# Substitutions in a nanobody designed against a fungal yippee-like protein

The target is Protein yippee-like, from Fungi.

Target sequence: MGFKRREYLNGSRIFGCARCGTHLTTIDSMVSRQFNGQHGRAYLFNTVVNIECGEPSDRTMTTGLHTVRDIQCVKCGIILGWKYDRAYEESQQYKEGKFILERNLLKDVEP

Starting nanobody (VHH), numbered sequentially along the chain: QVQLQESGGGLVQAGGSLRLSCAASGRRVSVYAMGWYRQAPGKEREFVATIGVLDDTEYADSVKGRFTISRDNAKNTVYLQMNSLKPEDTAVYYCAAAGPGGGAFGIKDEEAYGYWGQGTQVTVSS

The two are predicted to dock like this:
Amino acid sequence: MGFKRREYLNGSRIFGCARCGTHLTTIDSMVSRQFNGQHGRAYLFNTVVNIECGEPSDRTMTTGLHTVRDIQCVKCGIILGWKYDRAYEESQQYKEGKFILERNLLKDVEP
Amino acid sequence: QVQLQESGGGLVQAGGSLRLSCAASGRRVSVYAMGWYRQAPGKEREFVATIGVLDDTEYADSVKGRFTISRDNAKNTVYLQMNSLKPEDTAVYYCAAAGPGGGAFGIKDEEAYGYWGQGTQVTVSS
Repeated sequence: MGFKRREYLNGSRIFGCARCGTHLTTIDSMVSRQFNGQHGRAYLFNTVVNIECGEPSDRTMTTGLHTVRDIQCVKCGIILGWKYDRAYEESQQYKEGKFILERNLLKDVEP
Repeated sequence: QVQLQESGGGLVQAGGSLRLSCAASGRRVSVYAMGWYRQAPGKEREFVATIGVLDDTEYADSVKGRFTISRDNAKNTVYLQMNSLKPEDTAVYYCAAAGPGGGAFGIKDEEAYGYWGQGTQVTVSS
């Protein structure tokens, strides 16, 4: 399951996996550009497709305790970022259910 | 998920070379940012080298030009080639893979790494 389910997105601007071009999300899904990833900026999105989620893990981040999962590209397998399952600080709960993708692991792709 | 096992450590004279190996199982090394850390007796564990998912590399200043990190996806193994070894390089060397949510931390930050091997001892004699 998972590896054969691929979706193609529509919209004015589509982001794909930097390694393989698999469609991941659109600009319309972007909530914030004010996050940081391992090699620079990261973007928070409402929805991301063509990914698999790993096991949940509790992490103490600069903004408090969170439960997160890694997310991987379903085609090439690279870790793209993480999903917020839970934020224990009330001010951070807007992140719950949303996805971080690292900017350097995204590229613009054609529809 | 991923299990990591280091090998290749040992006793070597100053100026010598060693190659450390980090064999992975359960998951492919190609999907993680991978790194090497080391810990000398009585000191905190410190960053040595990292290789990102797009094969971008970074090194600690103390090893730059002497150490090379690489990845062999066919063998599911990460290597650390250590040349021109000095007594100051004596430490237990650990292989690490970026853990869940590790992207929220810098690539040189130990907290980026959630999966660790048990370590291999490198001793550089003068």

All structures and outcomes here are computed predictions, and none is confirmed by experiment.

## CDR3 and its neighbouring loops

The first variant introduces Asp56Ser, Gly102Lys and Ala104Leu into the binder. In the starting design, Asp56 of CDR2 hydrogen-bonds to target His39. In CDR3, Gly102 grazes target Gln38, Arg59 and Asp70, and Ala104 rests against target Met61 and Trp82. Swapping in these residues is predicted to leave a far weaker binder. No reliable complex emerges, perhaps because the larger side chains crowd CDR3. The starting sequence remains the working design, the best so far and the parent of the next variant.

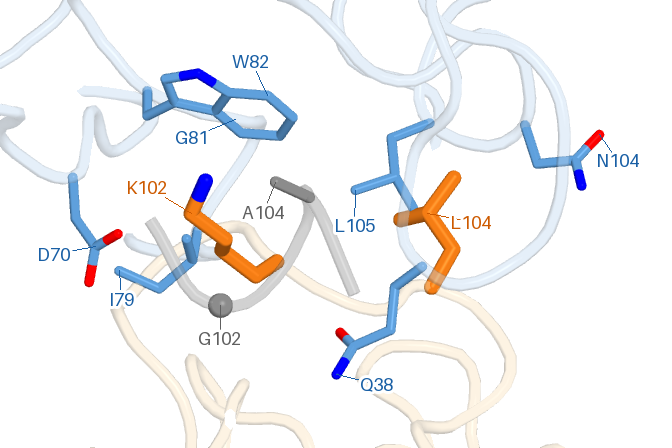
Ala104Leu and Gly102Lys are overlaid on the earlier pose near target Gln38, Asp70 and Trp82, with old side chains gray, new ones orange and target residues blue. Dashes in these pictures mark polar contacts in a single prediction; the discussion ignores those that don't recur across predictions.

Tyr32Pro and Gly101Lys alter a CDR1 tyrosine lying against target Ile79 and a CDR3 glycine whose backbone hydrogen-bonds to target Asp70. This variant's predicted affinity sinks far below that of the working design. Its placement is uncertain, and it is dropped. Proline may distort CDR1, and lysine, although complementary in charge to target Asp70, may not fit where glycine does.

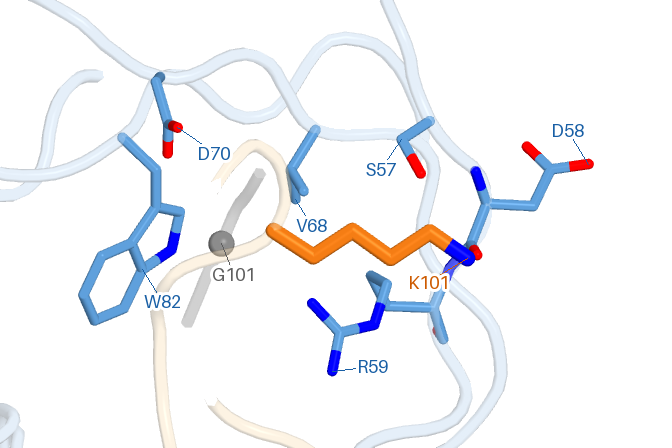
Gly101Lys is overlaid on the earlier pose near target Arg59, Val68 and Asp70.

Gly103Tyr, Ala104Met and Phe105His change consecutive CDR3 residues. Gly103 shares a backbone hydrogen bond with target Gln38, Ala104 meets target Met61 and Trp82, and Phe105 also leans on that methionine. Compared with the working design, the substitutions produce looser modelled binding and are discarded. Tyr103 keeps the backbone bond and reaches target Trp82, Met104 retains target Met61, and binder Arg27 gains a hydrogen bond to target Gln72. His105, however, only brushes target Gly37 and Gln38, so lost phenylalanine packing may outweigh the gains.

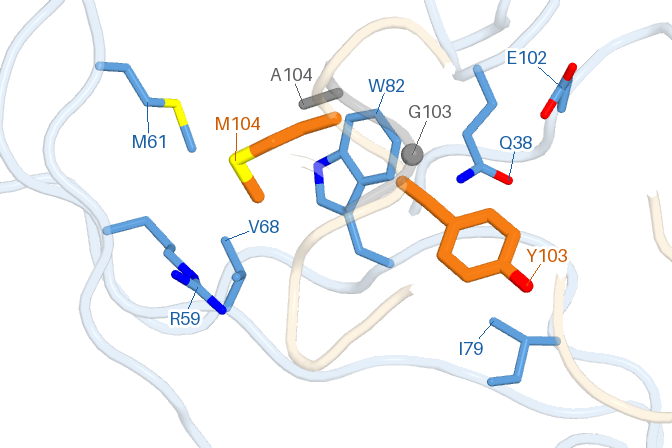
Gly103Tyr and Ala104Met are shown with target Gln38, Met61 and Trp82.

Ser30His, Gly101Glu and Gly103Lys replace residues whose backbones hydrogen-bond to target Arg19, Asp70 and Gln38, respectively. One would expect this variant to bind far more weakly than the working design. It has no dependable pose and is set aside. Glycine permits backbone angles that other residues disfavor, so CDR3 may lose its binding shape.

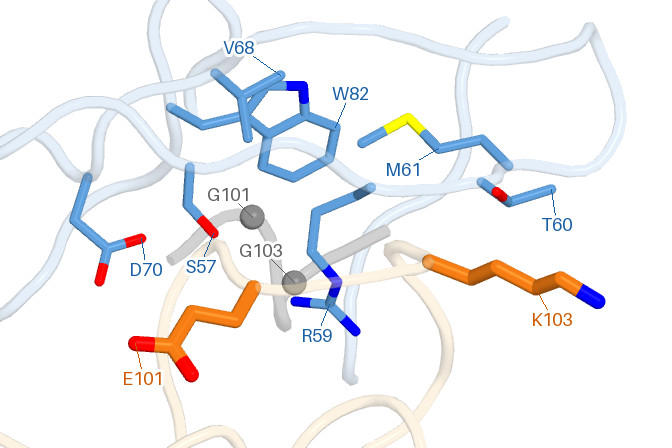
Gly103Lys and Gly101Glu are overlaid on the earlier pose near target Arg59, Asp70 and Trp82.

## Around target Arg19, His39 and Ile79

Ser30Tyr and Asp56Asn change the serine whose backbone bonds to target Arg19 and the aspartate that bonds to target His39. Swapping in the pair is predicted to yield a stronger binder. Tyr30 only skims target Arg19, Cys76 and Ile78, and Asn56 scarcely reaches target His39. With both hydrogen bonds gone, the contacts do not explain the gain. This variant becomes the working design.

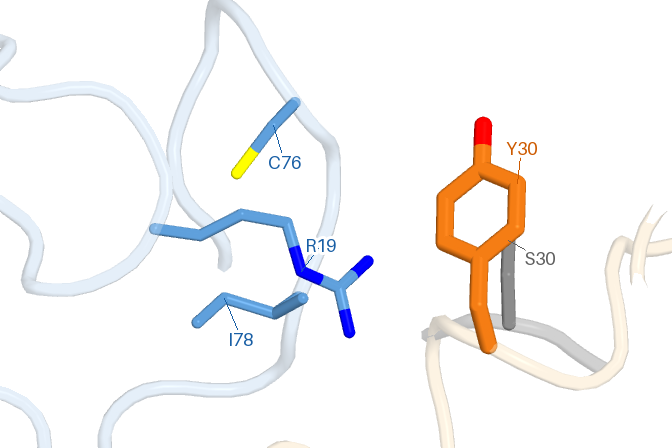
Ser30Tyr is shown with target Arg19, Cys76 and Ile78.

Val31Thr is next paired with Ala104Gly. Val31 sits against target Gly77 and Ile79, sharing a backbone hydrogen bond with the latter, while Ala104 contacts target Met61 and Trp82. The variant's computed affinity falls below that of the working design, which is retained. Thr31 keeps the backbone bond without the packing, binder Tyr32 loses its packing against target Ile79, and Gly104 merely grazes target Asn36 and Trp82. Reduced nonpolar contact plausibly outweighs a backbone bond gained between binder Ile107 and target Gln38.

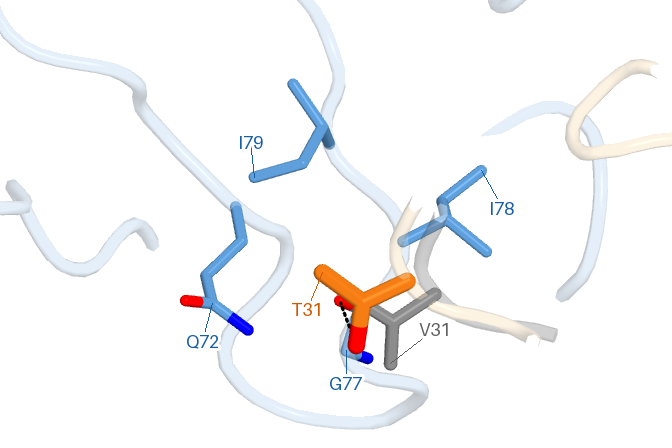
Val31Thr is shown with target Gly77, Ile78 and Ile79.

## The CDR3 glycines and the CDR2 contacts

Asn56Tyr and Gly103Arg replace an asparagine in marginal contact with target His39 and the glycine bonded to the backbone of target Gln38. Relative to the working design, they produce much looser predicted binding and are not kept. No trustworthy pose is available, though added bulk at either site could be responsible.

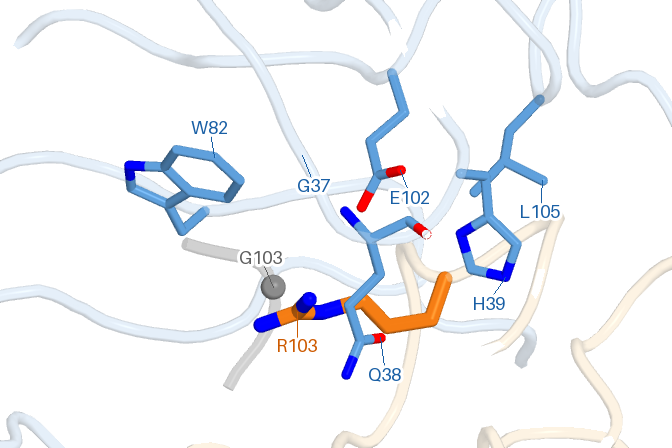
Gly103Arg is overlaid on the earlier pose near target Gln38, His39 and Glu102.

Asn56Arg and Gly102Tyr alter the same asparagine and a glycine whose backbone now hydrogen-bonds to target Gln38. One would expect this variant to bind much more weakly than the working design. Its binding mode is unresolved, and it is dropped. An aromatic side chain may be hard to accommodate within the glycine stretch.

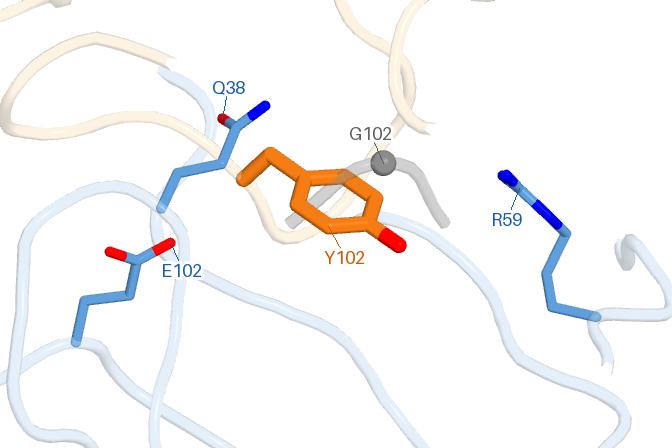
Gly102Tyr is overlaid on the earlier pose near target Gln38, Arg59 and Glu102.

Gly103Arg is then combined with Ala112Thr. Both original residues face target Gln38, Gly103 through its backbone bond and Ala112 through a faint contact. Swapping in the pair is predicted to leave a far weaker binder, so neither is kept. Yet Arg103 preserves the backbone bond, adds another hydrogen bond to target Gln38, lies against target Ile79 and Trp82, and forms a salt bridge with target Glu102. Binder Asn56 and Ile107 also engage target His39, while Thr112 remains peripheral. These contacts do not explain the loss, although loop strain or the cost of burying a charge might.

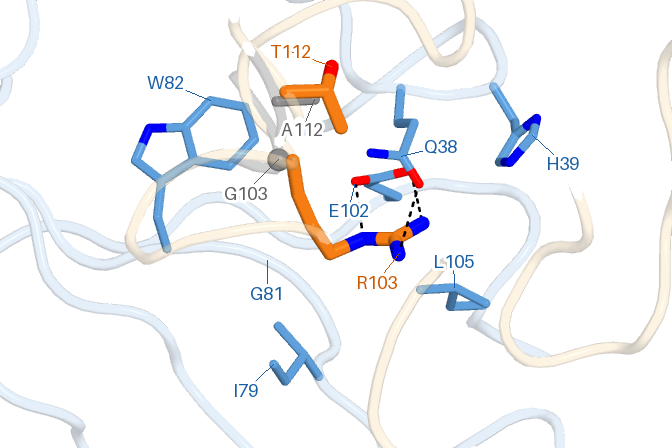
Gly103Arg and Ala112Thr are shown with target Gln38, Trp82 and Glu102.

Leu54Pro accompanies Gly103Arg in another variant. Leu54 of CDR2 nestles against target Ala18 and Leu105, and Gly103 bonds to target Gln38. Predicted affinity drops far below that of the working design. The variant has no credible pose and is discarded. Proline could disturb the hydrophobic CDR2 contact, but its effect cannot be separated from the arginine's.

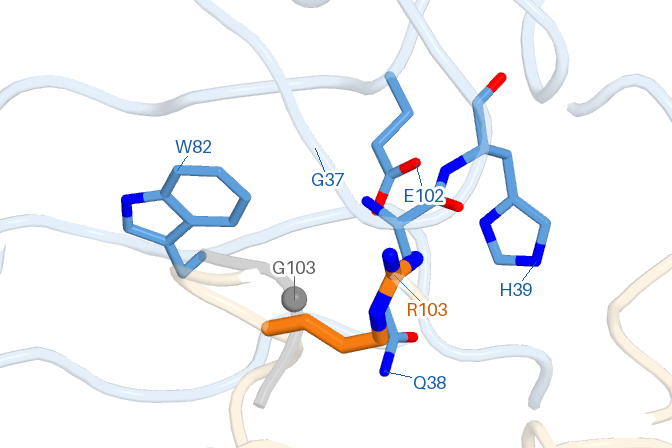
Gly103Arg is overlaid on the earlier pose near target Gln38, Trp82 and Glu102.

Gly103Ile and Phe105His replace that same glycine and a phenylalanine now resting on target Arg59. Compared with the working design, they produce far looser modelled binding and are rejected. The complex is too uncertain to assign contacts. Aromatic, charged and aliphatic residues at binder position 103 have all accompanied losses, suggesting a need for glycine itself.

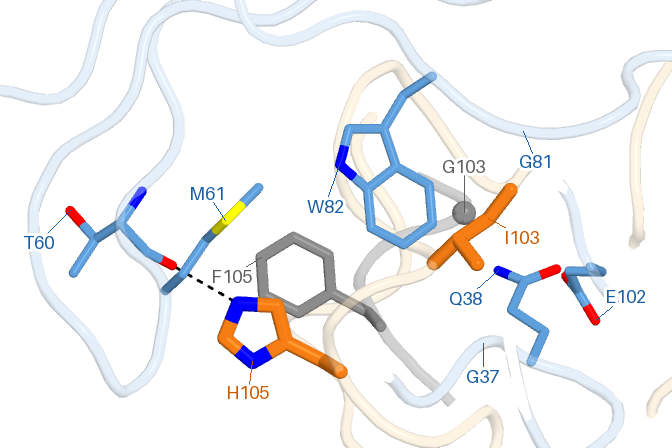
Gly103Ile and Phe105His are shown with target Gln38, Met61 and Trp82.

Gly101Leu, Phe105Thr and Ala112Ser affect, respectively, a backbone bond to target Asp70, packing against target Arg59 and a slight contact with target Gln38. One would expect the variant to bind far more weakly than the working design. It cannot be placed reliably and is not retained. Leucine may obstruct the loop's close approach, and threonine offers less packing surface than phenylalanine.

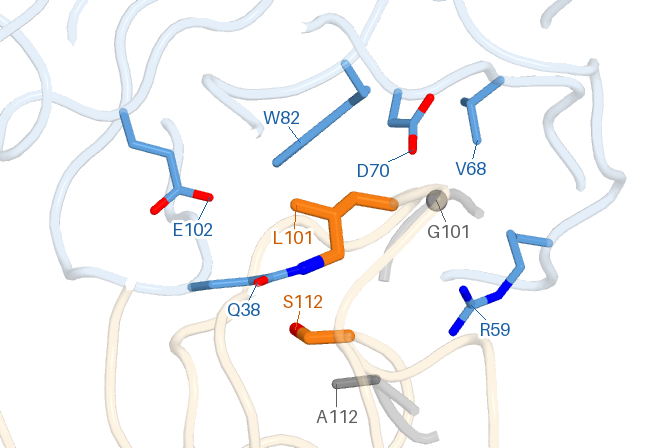
Gly101Leu and Ala112Ser are shown with target Gln38, Arg59 and Asp70.

Leu54Tyr and Phe105Glu change the leucine against target Ala18 and Leu105 and the phenylalanine against target Arg59. Swapping them in is predicted to leave a much weaker binder, and the working design stands. No convincing pose emerges. Tyrosine may be too large for the leucine's site, and glutamate may sacrifice more in packing than it gains from the nearby positive charge.

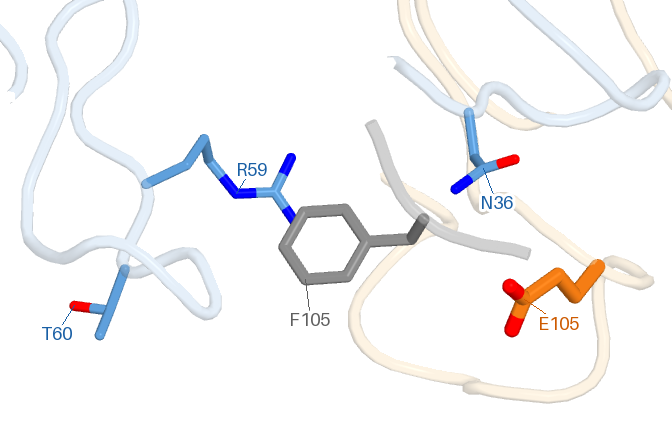
Phe105Glu is overlaid on the earlier pose near target Asn36, Arg59 and Thr60.

## The CDR1 side of the interface

Tyr30Arg and Gly52Glu replace lightly engaged residues: Tyr30 skims target Arg19, Cys76 and Ile78, and Gly52 of CDR2 brushes target His39. The variant's predicted affinity sinks below that of the working design, so it is dropped. Arg30 hydrogen-bonds through its backbone to target Arg19 and also bonds to the backbone of target Cys76. Glu52 gains a hydrogen bond and packing with target His39. Repulsion between binder Arg30 and nearby target Arg19 may outweigh these additions.

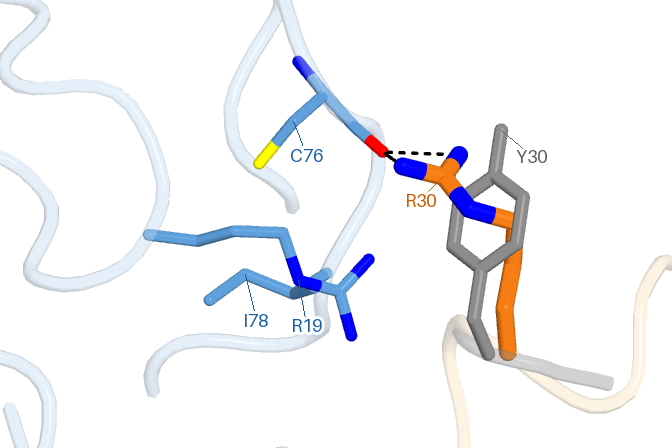
Tyr30Arg is shown with target Arg19, Cys76 and Ile78.

Val31Thr and Gly101Lys alter the valine against target Gly77 and Ile79 and the glycine bonded to target Asp70. Together they produce far looser predicted binding than the working design and are not kept. The pose is uncertain. Val31Thr earlier accompanied a smaller loss, which points tentatively to the lysine as the greater burden.

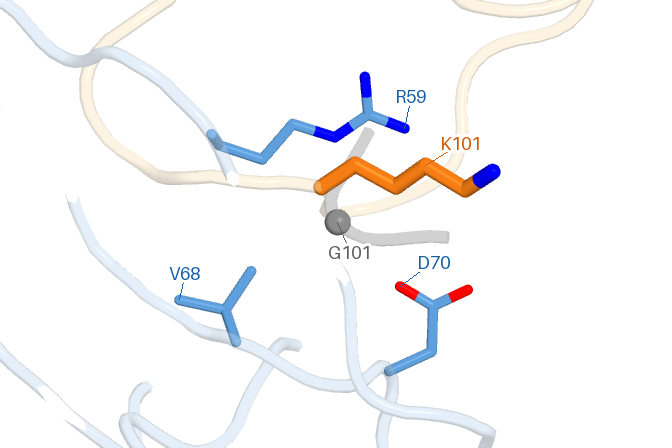
Gly101Lys is shown with target Arg59, Val68 and Asp70.

## The CDR3 flank and the target Ile79 strand

Glu111Trp and Ala112Leu lie toward the end of CDR3, where the Glu111 backbone hydrogen-bonds to target Arg59 and Ala112 just reaches target Gln38. One would expect this variant to bind more tightly than the working design. Trp111 preserves the backbone bond, and Leu112 now packs against target Gln38. This flank seems to have room for larger, more hydrophobic side chains, though neither substitution is tested alone. Both enter the working design.

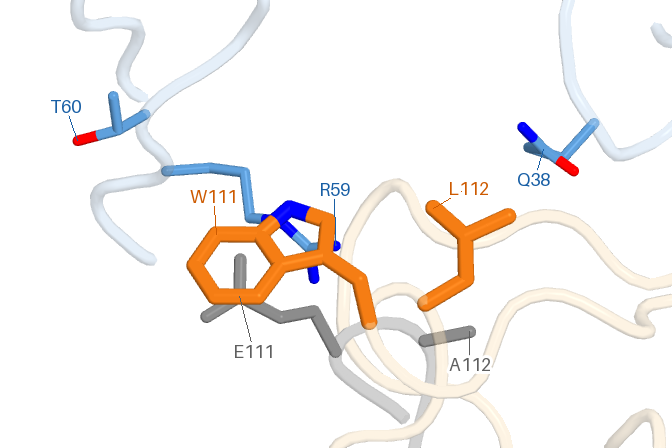
Glu111Trp and Ala112Leu are shown with target Gln38, Arg59 and Thr60.

Val31Asn, Ala104Gly and Ile107Gly are made on this background. Here Val31 has packing and a backbone bond with target Ile79, Ala104 touches target Ile79 and bonds through its backbone to target Glu102, and Ile107 rests on target His39. Swapping in all three is predicted to give a stronger binder, and they are carried forward. Asn31 keeps the backbone bond, lies against target Gly77 and Ile78, and hydrogen-bonds to target Arg19. Gly104 retains its bond, while Gly107 has no stable contact. Binder Tyr30 gains packing and a backbone bond with target Arg19, and binder Tyr32 replaces binder Arg27 in bonding to target Gln72. A better-seated CDR1 plausibly contributes. Ala104Gly also appears in a variant with weaker predicted binding, so its own effect is unclear.

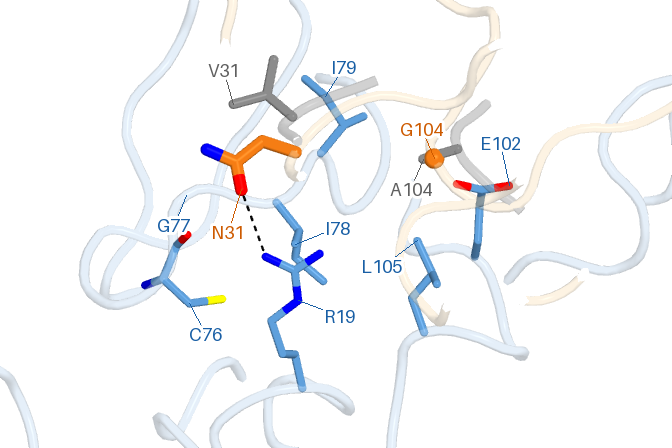
Val31Asn and Ala104Gly are shown with target Arg19, Ile78, Ile79 and Glu102.

## The assembled interface

The best design overall carries Ser30Tyr, Val31Asn, Asp56Asn, Ala104Gly, Ile107Gly, Glu111Trp and Ala112Leu. Its interface is confidently modelled, and it is predicted to bind far more tightly than the starting nanobody.

Final sequence: QVQLQESGGGLVQAGGSLRLSCAASGRRVYNYAMGWYRQAPGKEREFVATIGVLDNTEYADSVKGRFTISRDNAKNTVYLQMNSLKPEDTAVYYCAAAGPGGGGFGGKDEWLYGYWGQGTQVTVSS

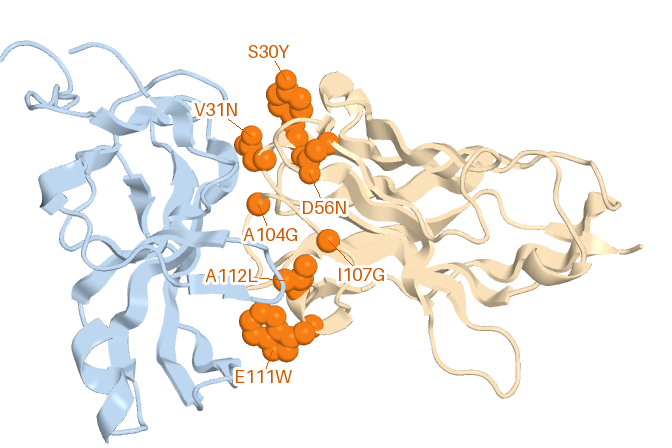
The final complex shows the target in pale blue and the binder in pale orange, with side chains that differ from the start as orange spheres.

Because every variant combines substitutions, preferences at single positions are inferences. In CDR1, the predictions favor tyrosine at 30 against target Arg19, a compact, neutral hydrogen-bonding residue such as asparagine at 31, and tyrosine at 32 against target Gln72 and Ile79. In CDR2, they favor keeping aliphatic Val53 and Leu54 on the patch formed by target Ala18, Ile78 and Leu105. The hydrogen bond from binder position 56 appears dispensable.

In CDR3, the predictions favor a glycine-rich centre and a bulky flank. The backbones of binder Pro100 and Gly101 bond to target Arg59 and Asp70, respectively, and those of binder Gly104 and Phe105 bond to target Glu102. Binder Trp111 covers target Gln38, Arg59 and Met61, and binder Leu112 meets target Gln38 and His39. The predictions disfavor replacing binder Leu54 or Phe105, placing proline at 32, or putting a positive charge at 30 beside target Arg19. Most consistently, they disfavor adding side chains at binder positions 101 to 103, even where the new residue makes attractive contacts.